Designing a minibinder for an Enterobacteriaceae replication initiation protein

The target is a replication initiation protein from Enterobacteriaceae, possibly just one domain of it.

Target sequence: MSDLIAYKSNALIEASYKLTLQEQRFLLVCISRLKSREDSPSPDEQKTMTITAAEFHDAFPDMGRQHAEARLKEAIDRLWDRSVIIKNEEKREEFRWVQYRAQYFKGEAKVDITFSDAIMPYLT

Starting binder, 88 residues: DEDEEDLDAEFLFNARLNAFLIAQGLSPALVDLVFADEDDDEDFRGRMARAIDTDPEVRRLLRKAARSKSKKDARAFKRRVKAVARRQ

This is the structural model for those sequences.
Amino acid sequence: MSDLIAYKSNALIEASYKLTLQEQRFLLVCISRLKSREDSPSPDEQKTMTITAAEFHDAFPDMGRQHAEARLKEAIDRLWDRSVIIKNEEKREEFRWVQYRAQYFKGEAKVDITFSDAIMPYLT
Amino acid sequence: DEDEEDLDAEFLFNARLNAFLIAQGLSPALVDLVFADEDDDEDFRGRMARAIDTDPEVRRLLRKAARSKSKKDARAFKRRVKAVARRQ
Repeated sequence: MSDLIAYKSNALIEASYKLTLQEQRFLLVCISRLKSREDSPSPDEQKTMTITAAEFHDAFPDMGRQHAEARLKEAIDRLWDRSVIIKNEEKREEFRWVQYRAQYFKGEAKVDITFSDAIMPYLT
Repeated sequence: DEDEEDLDAEFLFNARLNAFLIAQGLSPALVDLVFADEDDDEDFRGRMARAIDTDPEVRRLLRKAARSKSKKDARAFKRRVKAVARRQ
């Protein structure tokens, strides 16, 4: 059984920080990709991926094909700027969602992304 | 009003719940559908986690939605979660 419930008491207070719709959708695609890679030959290959606008649209066809590139770029731009802060009585920890990104020129509608080691347990 | 900095734990909880639902077999689109139109319920994800833990019918409907990958079954799962949440 997943230890999902151990987390419920910590959802007491919400600063207004909600992930945007496009960030949530992007993360869902990434999580799905991670699940399909369970036999990855190395951890770095597991947490590194390329997401195309076509794949993003295929996962969420209601967004319209002409918008998929802009929504993909929006998602990675916002996620790149986000940190996660965890604090207890002893320390304040801070880590990033994304440690590396590449955006392509020449009209290639894709992004490369590497998730941080610290966030990976929450995506898998 | 205590330490608000612990609120980033909610981001991690949301990611973990999404990973759990994907691991059960829901597609990204079905997970998106399950959470659609719940902006008025700030604790819907927490209520879902509790419903999955406590109600065998919620778990059965989740498994059914995961196998069929249909919107109909995902909506049935969501409706049961909401019904259980109202009783808690």

The site is largely helical. It includes the target's hydrophobic L4, L19, L28, F60, W97 and Y122, along with its basic K8, R25 and K35. Every structure and outcome here is computed, and no affinity has been measured.

Each round alters the working design, the best so far, and is compared with it. Substitutions are always in the binder, and target residues are identified as such.

1. What does F13E/V31W do to the starting design? Result: It ranks worse and is dropped. Binder F13, in the first helix, lies against target L4 and Y7, while V31, in the second, meets target L28. The variant has no reliable pose, but a charge on a hydrophobic patch or an oversized ring could each be responsible.

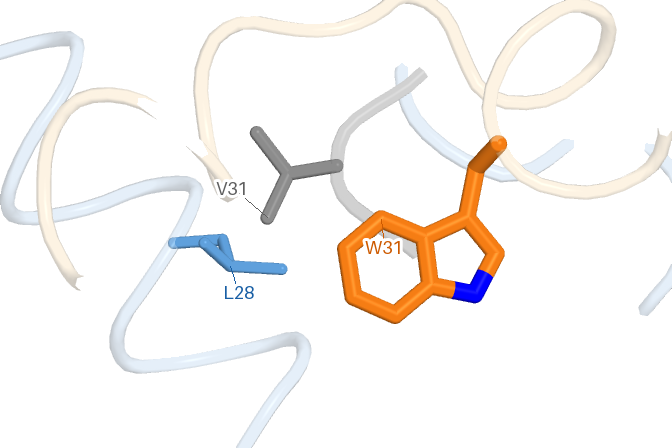
V31W beside target L28, overlaid on the earlier pose, with the old side chain gray, the new one orange and target residues blue. Each close-up shows one of several predicted models, with close polar atoms joined by dashes; the text goes by what most predictions agree on, which may be fewer bonds.

2. How does L7M/D8N/N14R fare? Result: It is computed to be very unfavorable, and the starting design stays. Binder L7, in the opening loop, only grazes target A15, and neither D8 nor N14 has a stable partner. These sparse contacts do not explain why the variant cannot be placed with confidence.

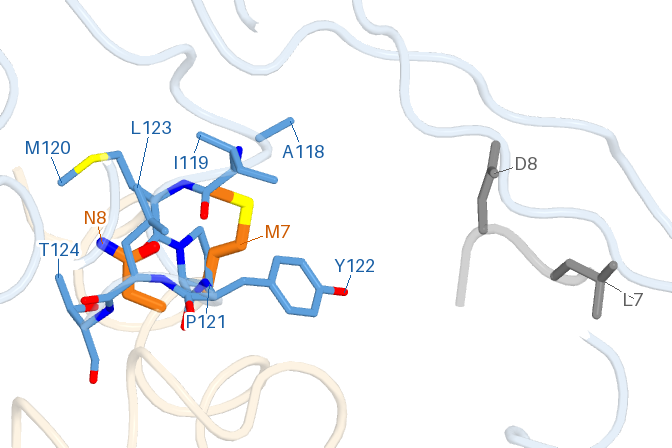
L7M/D8N overlaid on the earlier pose, with target A118 through T124.

3. What follows from D8P/P28Q/R45K? Result: The variant ranks far worse and is discarded, its pose uncertain. Binder D8 and R45 hardly engage the target, but P28, in the second helix, nestles against target L28, S32 and F60. Trading that compact ring for a flexible polar chain is a plausible cause, though not an isolated one.

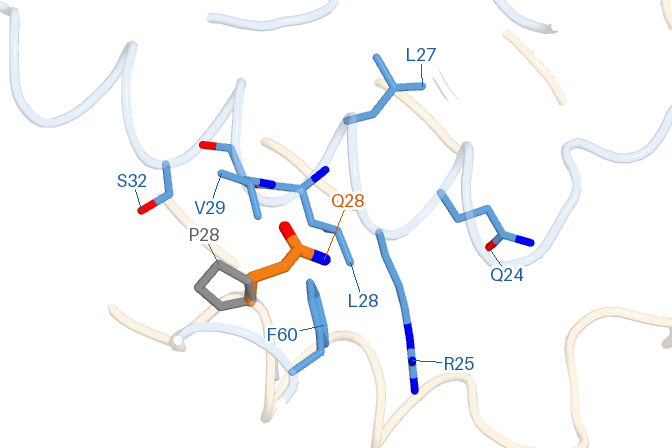
P28Q overlaid on the earlier pose, near target L28, S32 and F60.

4. What is the effect of D32V/R50A? Result: Predicted affinity is much lower, so neither is kept. Binder D32, in the second helix, forms a salt bridge with target R25 and touches target F60, whereas R50 just brushes target I5 and K8. No dependable pose emerges, perhaps because valine cannot pair with the arginine.

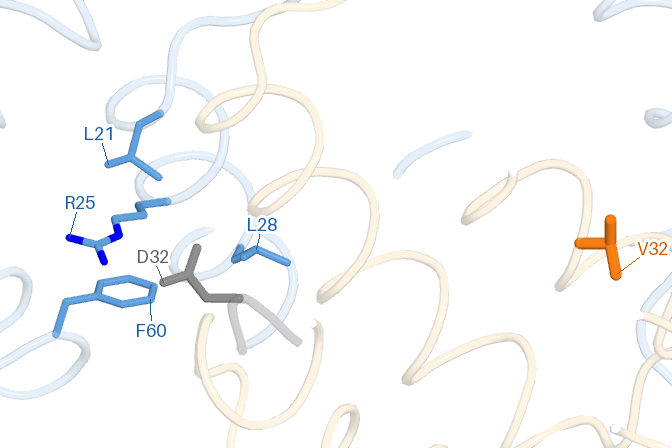
D32V overlaid on the earlier pose, near target R25 and F60.

5. Where does N14R/D32E/A36L rank? Result: It ranks better and becomes the working design. Binder E32 keeps the salt bridge and the target F60 contact, and now also packs along target R25, suggesting that the longer acid fits well. Binder R14 skims target Y17 and K18, L36 finds no steady partner, and I22 loses target K35. No single substitution can claim the gain.

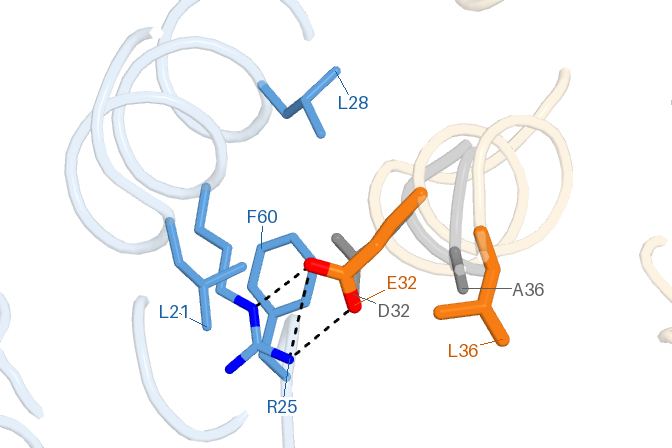
D32E/A36L with target L21, R25, L28 and F60.

6. What happens with F13V/L17Y? Result: The pair is predicted to weaken binding greatly and is set aside. In the working design, F13 rests on target Y7 and K8, and L17 on target L4. Neither replacement holds a steady contact, and the binder shifts. Gains at target W97 and K35 apparently cannot offset this lost packing against the target's N-terminal helix.

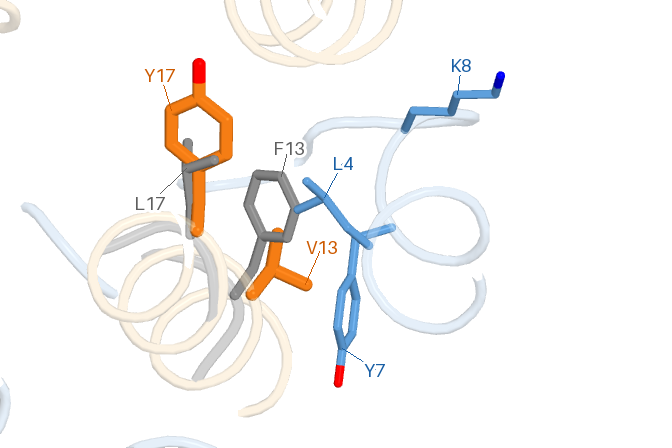
F13V/L17Y with target L4, Y7 and K8.

7. How does E5D/R16G/E32L compare? Result: It ranks far worse, lacks a credible pose and is not adopted. Binder E5 and E32 form salt bridges with target R92 and R25, respectively. Binder R16 packs against target Y7 and Y122, with a backbone-to-backbone hydrogen bond to the latter. Shortening one acid, removing the other and putting glycine in a helix could all contribute.

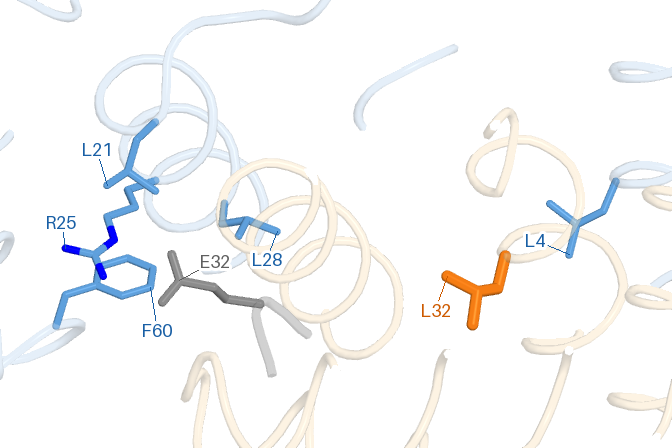
E32L overlaid on the earlier pose, near target L21, R25 and F60.

8. What comes of E5F/L12F/F13I? Result: The set is computed to be unfavorable and is left behind. Binder F5 gives up the target R92 salt bridge, and I13 only brushes target Y7. Position 12 keeps target V84 and Y122 while exchanging target I86 for I13 and I119, and the pose moves. Every replacement of F13 so far accompanies a decline, hinting that its ring matters.

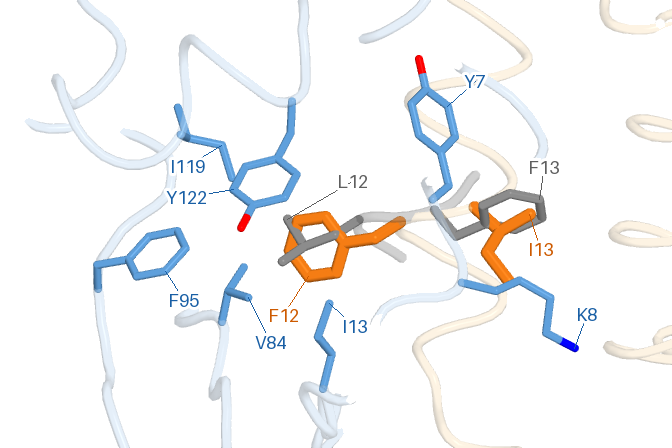
L12F/F13I with target Y7, K8, I13, V84, I119 and Y122.

9. What does R14Y/E42L change? Result: Predicted affinity is lower, and the working design stands. Binder position 14 loses its faint touch on target Y17 and K18, while loop position 42 moves from target A15 to target L12. These small changes offer no clear explanation.

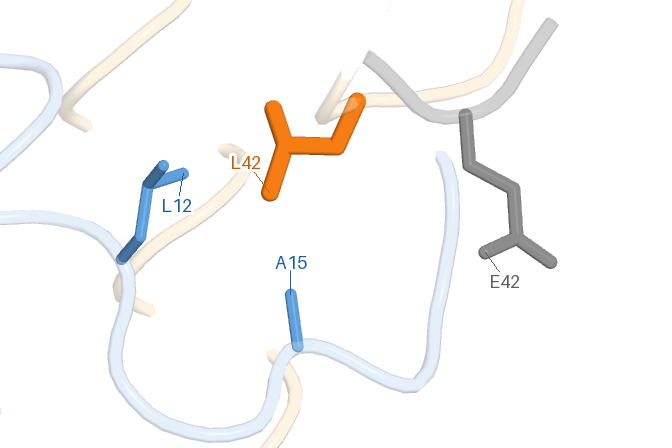
E42L with target L12 and A15.

10. How is A23W/P28Y/D43P judged? Result: It is predicted to be very harmful and goes no further. Binder A23 sits against target K35 and P28 against target L28, S32 and F60, so large rings may crowd both spots. Binder D43 has only slight contacts, but proline could disturb its helix. With the pose uncertain, these remain guesses.

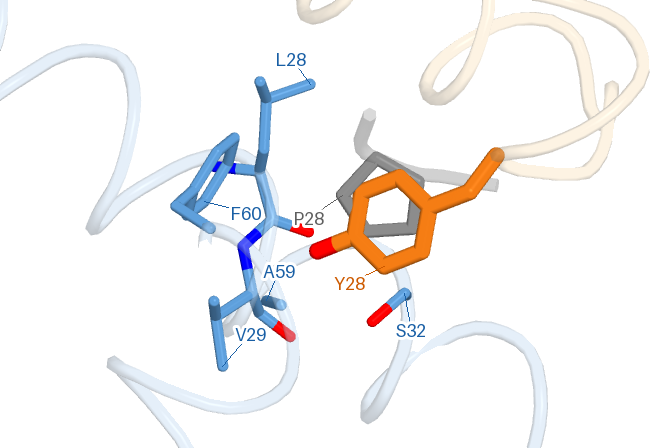
P28Y with target L28, V29, S32, A59 and F60.

11. What about A9I/F11L/V31A? Result: This combination ranks far worse and is rejected, with no trustworthy pose. Binder F11 covers target Y17, K18 and L19, and V31 meets target L28, so shrinking them may thin the hydrophobic packing. Binder A9 scarcely reaches target L12 and I85, leaving its role unclear.

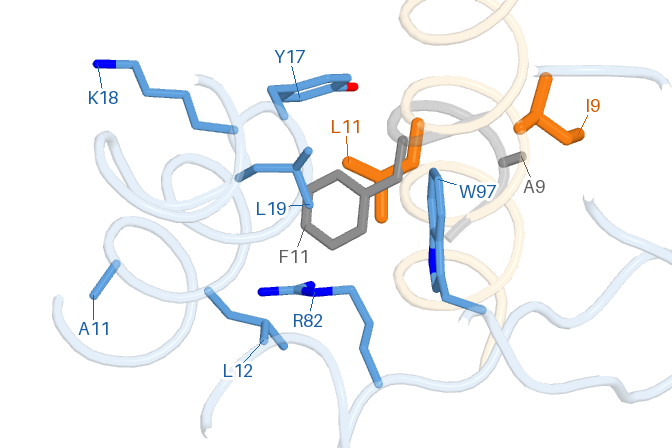
F11L/A9I near target L12, Y17, K18, L19 and W97.

12. What does E32R/R50A bring? Result: Binding is predicted to weaken sharply, and both are dropped. Binder R50 merely grazes target I5, but E32R replaces the acidic partner of target R25 with a like charge. Repulsion would fit the other results at 32, although the pose is unresolved and R50A also appears in round 4.

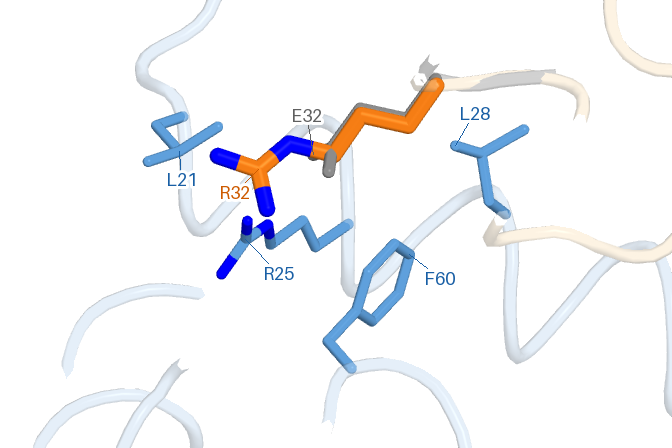
E32R overlaid on the earlier pose, near target R25 and F60.

13. How does A15F/A23G perform? Result: Predicted affinity is higher, and both are carried forward. Binder A15 touches target Y122, whereas F15 reaches target L19, L27 and W97, plausibly filling hydrophobic space that a methyl group cannot. Binder G23 largely lets go of target K35, which I22 picks up as the pose shifts. Contacts with target I5 and K8 are lost, and the two substitutions' effects cannot be separated.

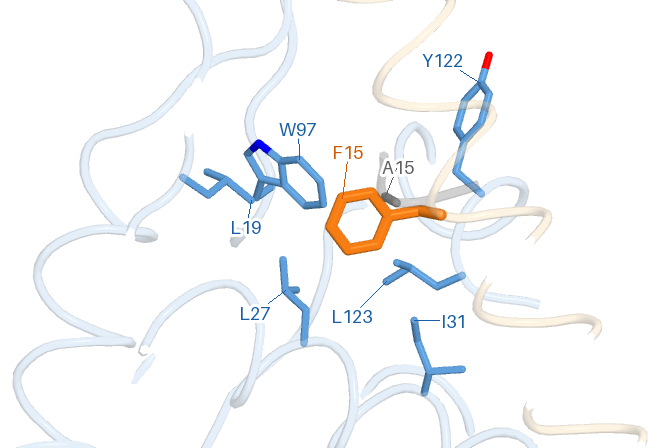
A15F with target L19, L27, I31, W97, Y122 and L123.

14. What is the verdict on D8N/N18Q? Result: The pair is computed to be favorable and joins the working design. Binder position 8 trades a hydrogen bond to the backbone of target I85 for light contact with target L12 and E14, while position 18 stays on target L28. The pose shifts, bringing binder F11 onto target A15 and taking L7 off target Y17. The contacts give no clear reason, and D8N also features in the poorly ranked round 2, so context may matter.

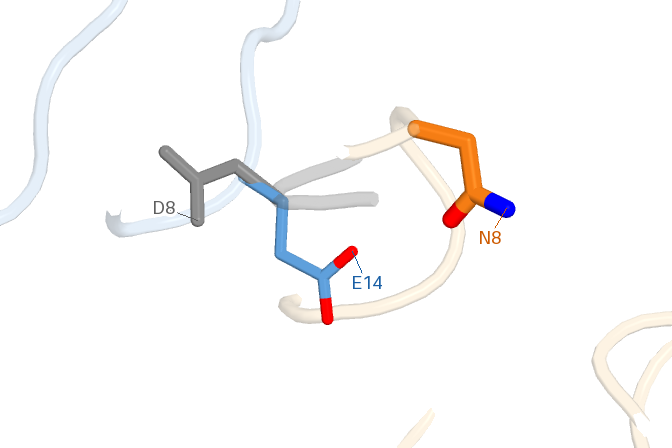
D8N near target E14, with the old binder overlaid on the new pose.

15. Where does L7M/V31I leave the design? Result: It ranks worse, so neither is retained. Binder position 7 remains peripheral, brushing target A15 instead of target I13. Binder I31 meets target L28 just as valine does, and L12 gains target I86. The contacts leave the decline unexplained.

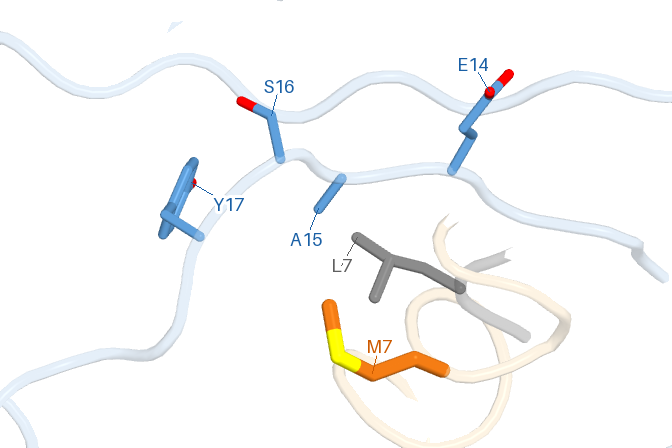
L7M with target E14, A15, S16 and Y17.

16. How does A9I/P28Y turn out? Result: It is predicted to be highly harmful and is discarded, with no convincing pose. Binder A9 has no steady partner, while P28 again fits against target L28, S32 and F60. Tyrosine may be too bulky there, though A9I is also present in the decline of round 11.

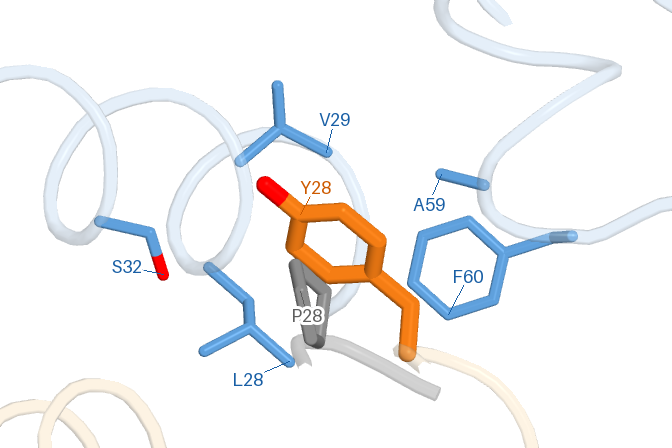
P28Y with target L28, V29, S32, A59 and F60.

The best design overall comes from round 14 and carries D8N/N14R/A15F/N18Q/D32E/A23G/A36L. It ranks far better than the start, and its interface is predicted with confidence.

Final binder: DEDEEDLNAEFLFRFRLQAFLIGQGLSPALVELVFLDEDDDEDFRGRMARAIDTDPEVRRLLRKAARSKSKKDARAFKRRVKAVARRQ

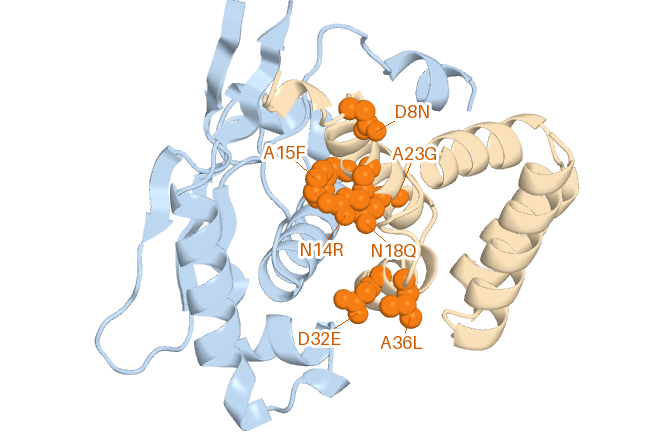
The final complex, with the target pale blue, the binder pale orange and side chains that differ from the start as orange spheres.

What does this target want from a binder? The predictions favor a broad hydrophobic face on the first helix. Aromatic binder residues F11 and F15 cover target L19 and W97, and F13 and F20 cover target L4. The aliphatic binder L12 meets target V84 and Y122, I22 meets target I31, S32 and K35, and R16 lies along target Y7 and Y122.

On the second helix, the predictions favor compact P28 and V31 against target L28, and an acid at 32 for target R25, with glutamate in the best design. Binder E5 and E10 add salt bridges to target K87 and K8.

The changes to avoid appear to be removing the rings at 11 or 13, enlarging 28, resizing 31, and neutralizing or reversing the charge at 32. Because every round combines substitutions, each of these preferences is an inference.